Nanobody variants against an archaeal plasmid stabilization protein

The target, a plasmid stabilization protein from Archaea: MYKLLIRVKLSKELRKLNKKNHVLFEAIFKKADEICINPQHYKNLNYPLNKYKRVHIDSNFVLCFSVDEKAQTVTLVKLAHHKDAY

The starting binder, a nanobody of 125 residues: EVQLVESGGGVVQPGRSLRLSCAASGFTLSDAEMHWVRQAPGKGLEWIGNIFAGGYKQYNPSLKSLVTISRDDSTNTLYLQMNSLRAEDTAIYYCARIDVYDSDPNGGDYVEYYWGKGTLVTVSS

Modelled complex:
Amino acid sequence: MYKLLIRVKLSKELRKLNKKNHVLFEAIFKKADEICINPQHYKNLNYPLNKYKRVHIDSNFVLCFSVDEKAQTVTLVKLAHHKDAY
Amino acid sequence: EVQLVESGGGVVQPGRSLRLSCAASGFTLSDAEMHWVRQAPGKGLEWIGNIFAGGYKQYNPSLKSLVTISRDDSTNTLYLQMNSLRAEDTAIYYCARIDVYDSDPNGGDYVEYYWGKGTLVTVSS
């Protein structure tokens, strides 16, 4: 299992999210646990974001993350609303 | 200045429980990603678990049934509860704050560590 890290900026957003939308907060971390079991199951994005991967959370949100195989870590990078991701 | 001070270590008998404390100053614990790590004699660092700013916790799977991380925001103190202690749990226990920042385009994320000085736990029959 990979160790989970979260960028400071996202971590602050998730703290606020836990108060405003606890269901989404828990869904994000449930997905993060799944990612940490086998992060290479997820494909990389296309250039220029090719070091990142993404997954959908719910029908409305996208969670971006990166994988460091040497450190055995998954880093959560960004949460975006599907309409705002582009 | 960020400071972390661990306490609560000492000599305990196998099968007993022990709660370690980590007093934080210079920042608010509930804003930070906090970790517990230990180092047994002659071995490398072993990650125990963490608590994220939002309160979500993650544990080393090999230790998950034996440890619990908590924090008390009113006292700005992080805790590690350890149960059913074994001789192999003898180690120096550290709390750490870990900050992860955006990387440049060519590297992984920049990671900054703030360590406590550690507290020794000895499990001896």

Residues are numbered sequentially along each chain, not by an antibody scheme. The site runs along the target's K3–I6 strand, through R7 in the following loop, and onto helices carrying V8, R15, N18, F25, F29 and D33. The binder's CDR1 meets R15 and the strand, CDR2 spans the strand and the two phenylalanines, and CDR3 gathers around R7 and V8.

All structures and binding outcomes here are computed predictions, with no experimental measurements behind them. Each step mutates the template, meaning the best design so far.

Step 1. Y56F and Q58L remove polar groups from CDR2. Y56 lies against target F25 and F29 and hydrogen-bonds to target D33, while Q58 touches target L4 and bonds to its backbone. I'd call the pair a predicted loser for binding, so the template stands. The new side chains keep the packing but lose the hydrogen bonds, suggesting that nonpolar contact alone is insufficient at one or both positions.

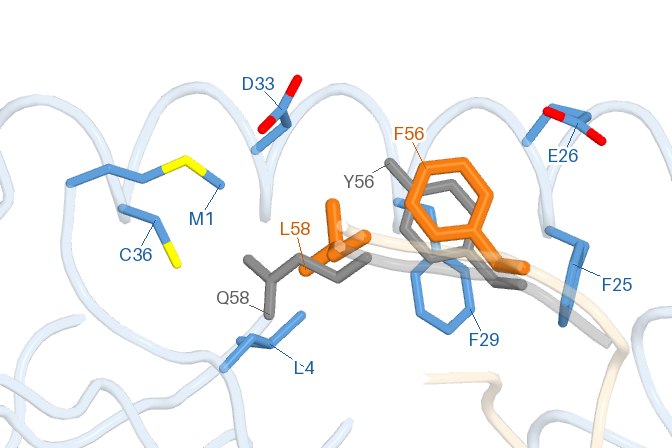
Y56F and Q58L near target L4, F25, F29 and D33, with old side chains gray, new ones orange and target residues blue. Dashes in these pictures mark polar contacts in a single prediction; the discussion ignores those that don't recur across predictions.

Step 2. V100E changes a CDR3 valine that rests on target L5 and R7 and pairs backbone to backbone with V8. The predicted call is that it greatly reduces binding, and it is dropped. The variant cannot be placed reliably on the target. Even with R7 nearby, a carboxylate is probably costly to bury against L5.

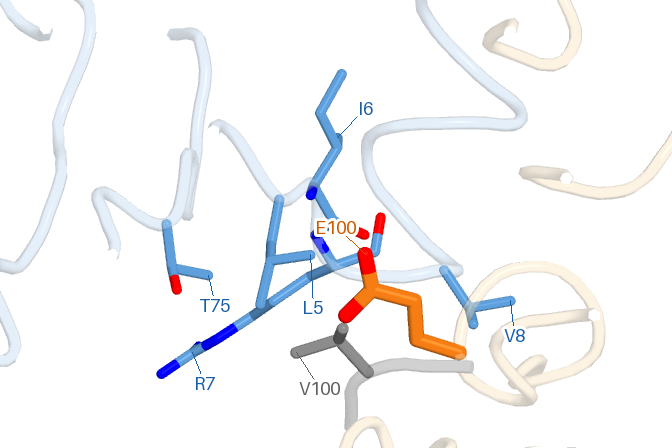
V100E laid onto the template's pose, near target L5, R7 and V8.

Step 3. G54N comes with S103Q and D104E. In CDR2, the backbone of G54 hydrogen-bonds to target N18; the two CDR3 residues have no lasting contacts. For this variant, predicted affinity falls far below that of the template, which stays. No trustworthy complex emerges, so contacts cannot tell us which mutation is responsible.

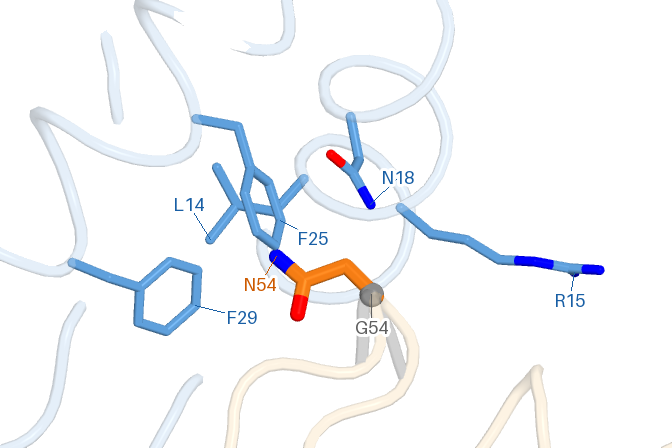
G54N laid onto the template's pose, near target L14, N18 and F25.

Step 4. Here F52D and Q58S are examined, both in CDR2. F52 sits against target L4, L5, I6 and F29, and Q58 bonds to the L4 backbone. Modelled binding is sharply diminished, and neither mutation is kept. There is no dependable structure to inspect, but a charge in that hydrophobic patch is a likely liability, and serine may be too short to reach the strand.

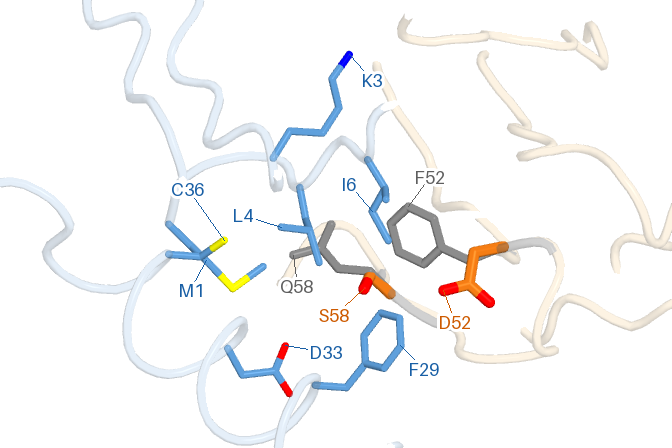
F52D and Q58S overlaid on the template's pose, beside target L4, I6 and F29.

Step 5. A53E adds an acid to CDR2 where alanine grazes target S11 and R15, while D102V removes one from CDR3 that salt-bridges to target R7. For the binder in complex with the target, this is computed to be a strongly affinity-reducing change, and it is discarded. The binding geometry is uncertain. Crowding at 53 or the missing charge at 102 could each contribute.

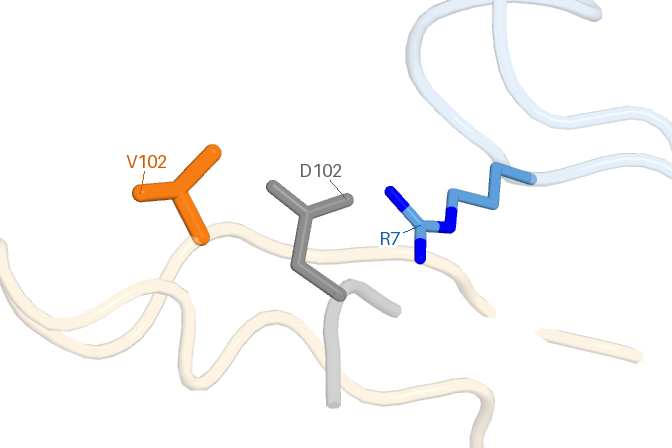
D102V overlaid on the template's pose, beside target R7.

Step 6. S30G removes a CDR1 side chain that hydrogen-bonds to target R15. I'd call it about neutral for predicted binding, and the template keeps serine. Glycine bonds to R15 through its backbone, which may compensate for the missing hydroxyl. Binder Y56 also loses touch with target F25, at no apparent net cost.

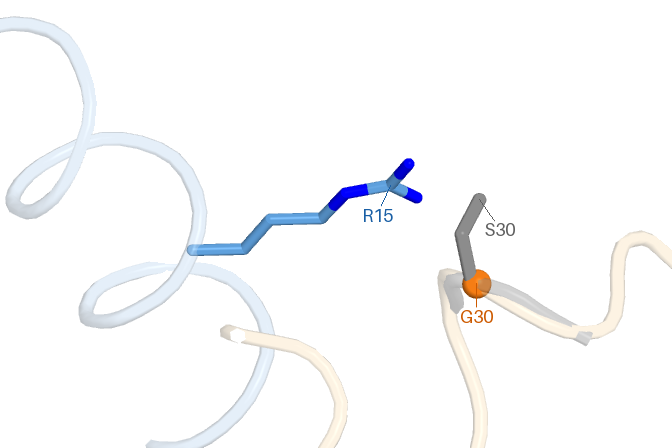
S30G next to target R15.

Step 7. D109N neutralizes a CDR3 aspartate that lies against target R7 and forms a salt bridge with it. The predicted call is enhanced binding, and this variant becomes the template. N109 hydrogen-bonds to target R7 and S66 and contacts T75, while the backbone of binder G108 gains a bond to R7. An amide can both donate and accept hydrogen bonds, and this wider network seems to outweigh the ion pair.

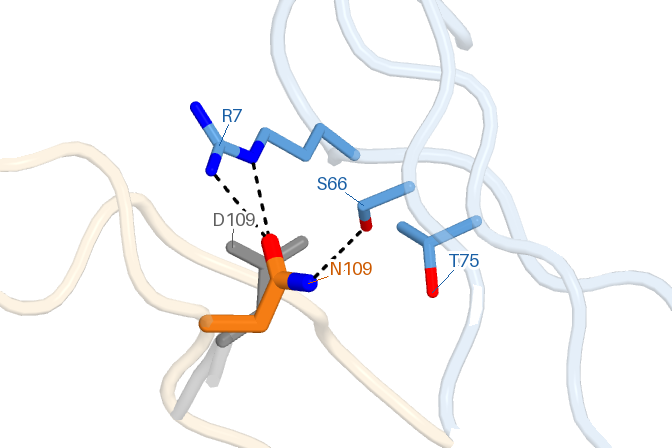
D109N among target R7, S66 and T75.

Step 8. Y56I and Y101F replace two tyrosines. Y56 engages target F25, F29 and D33, and Y101 in CDR3 leans on target V8. Expected affinity drops steeply relative to the template, so both tyrosines stay. The model settles on no convincing arrangement. Isoleucine's side chain cannot bond to target D33, which may matter, though its effect is inseparable from that of Y101F.

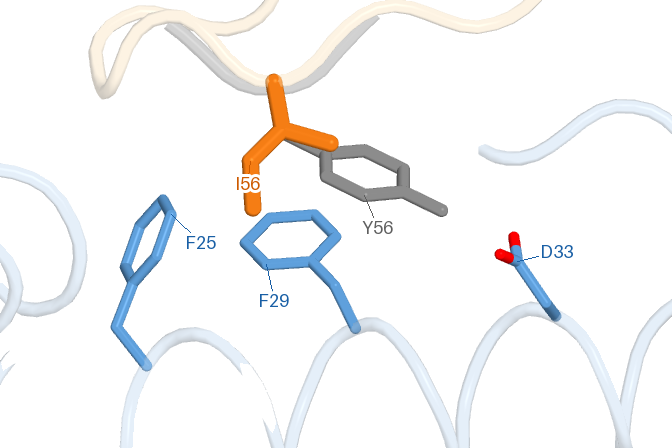
Y56I laid onto the template's pose, near target F25, F29 and D33.

Step 9. Here D31E, E33D and G54F are examined together. In CDR1, D31 salt-bridges to target R15, and E33 touches target L5 and bonds to the I6 backbone; G54 has its backbone bond to target N18. Predicted binding is enhanced, and all three mutations enter the template. F54 nestles among target I6, S11, L14, R15, F25 and F29. Binder E31 and D33 retain only glancing contacts, while F52 loses target F29 and Y56 loses target F25. Filling a largely hydrophobic pocket with the new ring plausibly outweighs these losses, but no variant isolates G54F.

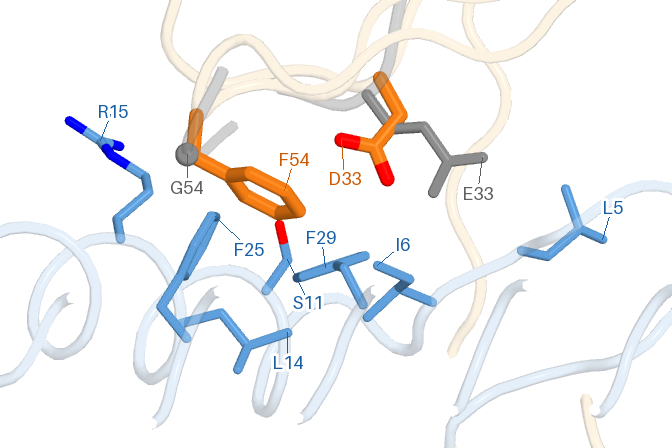
G54F and E33D with target I6, S11, L14, R15, F25 and F29.

Step 10. F52W enlarges the ring resting on target L4 and I6, and N109P replaces the amide bonded to target R7 and S66. In the modelled complex, this is a heavily affinity-reducing change, and it is not carried forward. W52 reaches target F29, but P109 merely brushes T75. Elsewhere, CDR1 gains hydrogen bonds and Y56 regains target F25, while the contacts of Y56 with target D33 and P61 with target M1 disappear. The lost network at 109 is a reasonable suspect, though the larger ring may also shift the binder.

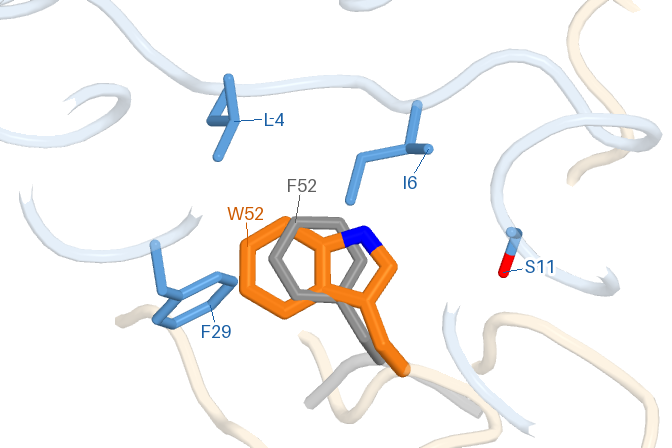
F52W beside target L4, I6 and F29.

Step 11. G55S adds a small side chain at a CDR2 position with no persistent target contact. I'd call it roughly neutral for computed binding, and glycine stays. Serine makes no lasting contact either, which probably explains the indifference. Binder N50 picks up a hydrogen bond to the target's L4 backbone without evident benefit.

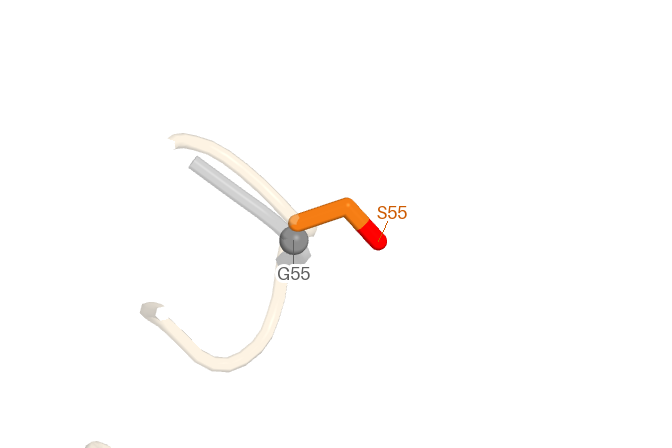
G55S, with no target residue close enough to draw.

Step 12. S30G is tried on the present template, where the serine only skims target R15. The predicted call is essentially no effect on binding, so the template is unchanged. Glycine skims R15 too. Together with step 6, this suggests that the serine side chain contributes little.

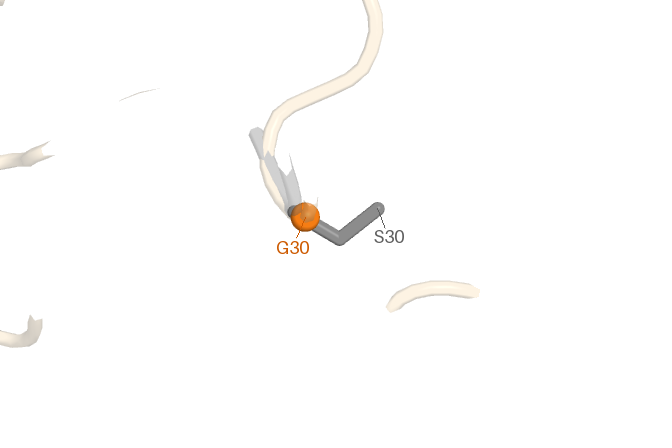
S30G, with no target residue near enough to show.

Step 13. E31Y, D33Y and N109I alter the binder's CDR1 and CDR3. The two acids lightly touch the target, at R15 and at I6 and S11 respectively, while N109 bonds to target R7 and S66. Predicted affinity falls a long way, and the variant is set aside. Both tyrosines make fuller contact, with Y33 also bonding to target S11, but I109 keeps only the packing against T75. As in step 10, losing the polar network at 109 may be the cost, although the tyrosines cannot be cleared.

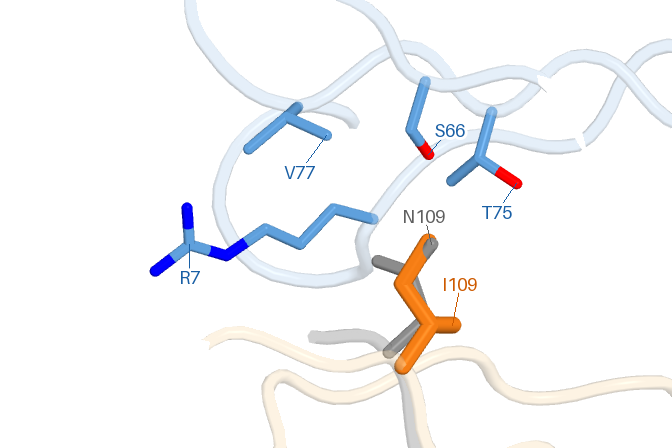
N109I among target R7, S66, T75 and V77.

Step 14. Here Y56R and D102S are examined. Y56 now rests on target F29 and bonds to target D33, and D102 lies against target R7. Computed binding improves, and both mutations join the template. R56 keeps the F29 contact and forms salt bridges with target E26 and D33, whereas S102 hardly reaches R7. Arginine seems well suited, offering an aliphatic stem to the ring and a positive tip to the acids, but D102S may share the credit.

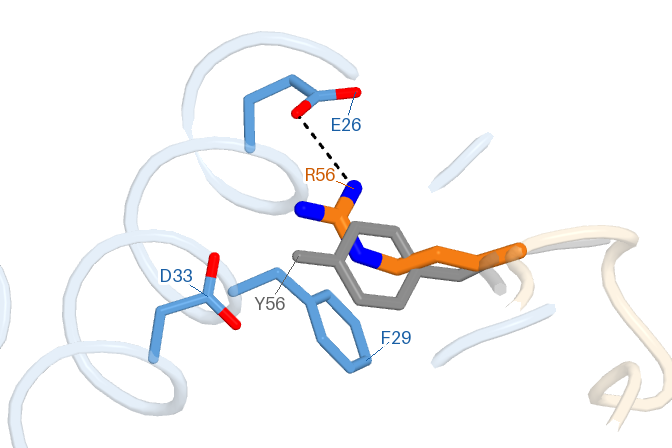
Y56R with target E26, F29 and D33.

Step 15. R56N shortens the residue bridging target E26 and D33, and Y101P replaces the ring on target V8. For the complex, this is predicted to be a severely affinity-reducing change, and the template holds. N56 contacts only target F25, and P101 scarcely meets V8. Binder Q58 gains contacts with target M1 and Y2, but G108 loses its bond to target R7. The missing salt bridges and a proline-distorted CDR3 are both plausible causes.

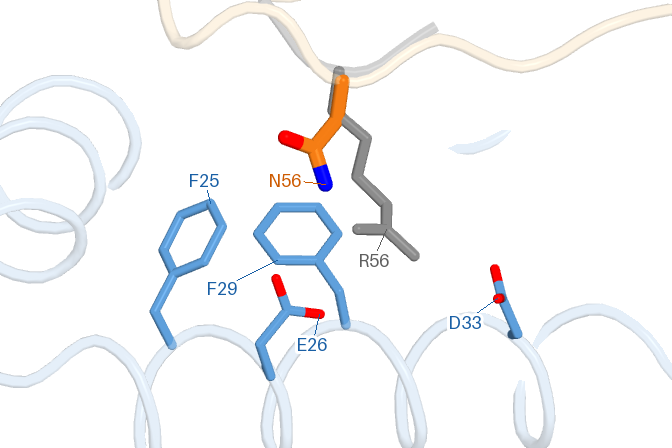
R56N near target F25, E26, F29 and D33.

Step 16. F54W, R56I and G107D come together. F54 sits among target I6, L14, R15, F25 and F29, R56 pairs with the target's acids, and G107 in CDR3 grazes target R7, K51 and Y52. I'd call the combination a loser for predicted binding, and it is not adopted. W54 keeps the pocket contacts and adds target S11, D107 bonds to target R7 and Y52, and binder N106 bonds to target K51. I56 touches target F25 and F29 but gives up the salt bridges. That loss, or crowding by tryptophan, may outweigh the additions.

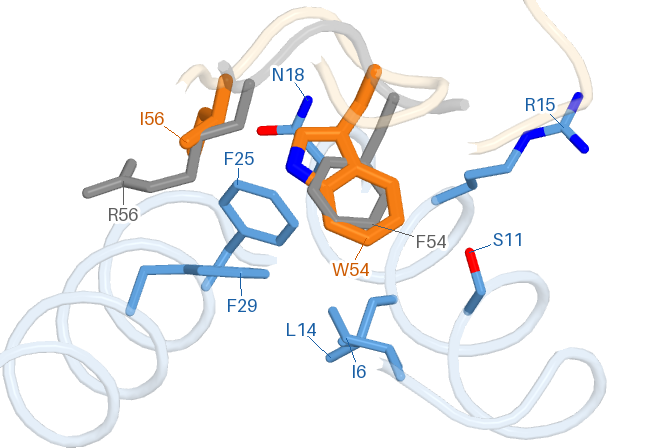
F54W and R56I with target I6, L14, R15, F25 and F29.

The best design overall comes from step 14 and is predicted to bind far better than the start. It carries D31E, E33D, G54F, Y56R, D102S and D109N, and its interface is modelled with confidence.

Its sequence: EVQLVESGGGVVQPGRSLRLSCAASGFTLSEADMHWVRQAPGKGLEWIGNIFAFGRKQYNPSLKSLVTISRDDSTNTLYLQMNSLRAEDTAIYYCARIDVYSSDPNGGNYVEYYWGKGTLVTVSS

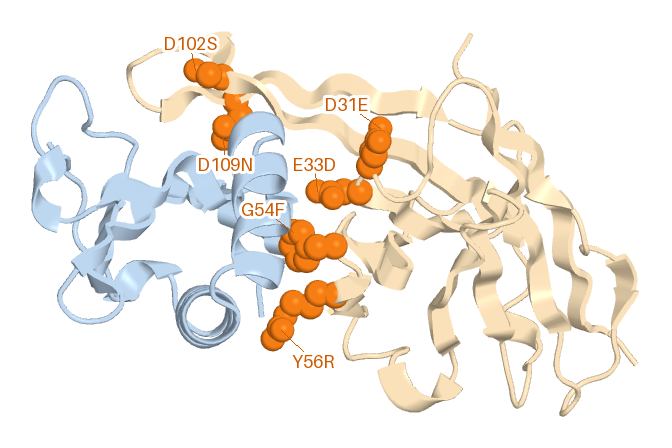
The final complex, with the target pale blue, the binder pale orange and side chains that differ from the start as orange spheres.

The predictions favor a binder that covers the target's hydrophobic patches while satisfying the polar groups around them. In CDR2, that means phenylalanine at 54 between target I6 and the helices, phenylalanine at 52 on the strand, glutamine at 58 bonding to the L4 backbone, and arginine at 56 reaching across F29 to target E26 and D33. These preferences are inferred from combined mutations.

In CDR3, single mutations support valine over glutamate at 100, against target L5 and R7, and a neutral amide over an acid at 109, linking target R7 and S66. Binder D99 and Y101 cover target V8, and framework W47 and P61 rest on target K3 and M1. Positions 30 and 55 tolerate the small substitutions tried.

The predictions argue against acids at 52 or 100, proline at 101 or 109, and side chains at 56 or 109 that abandon their polar partners, even when the variant gains contacts elsewhere.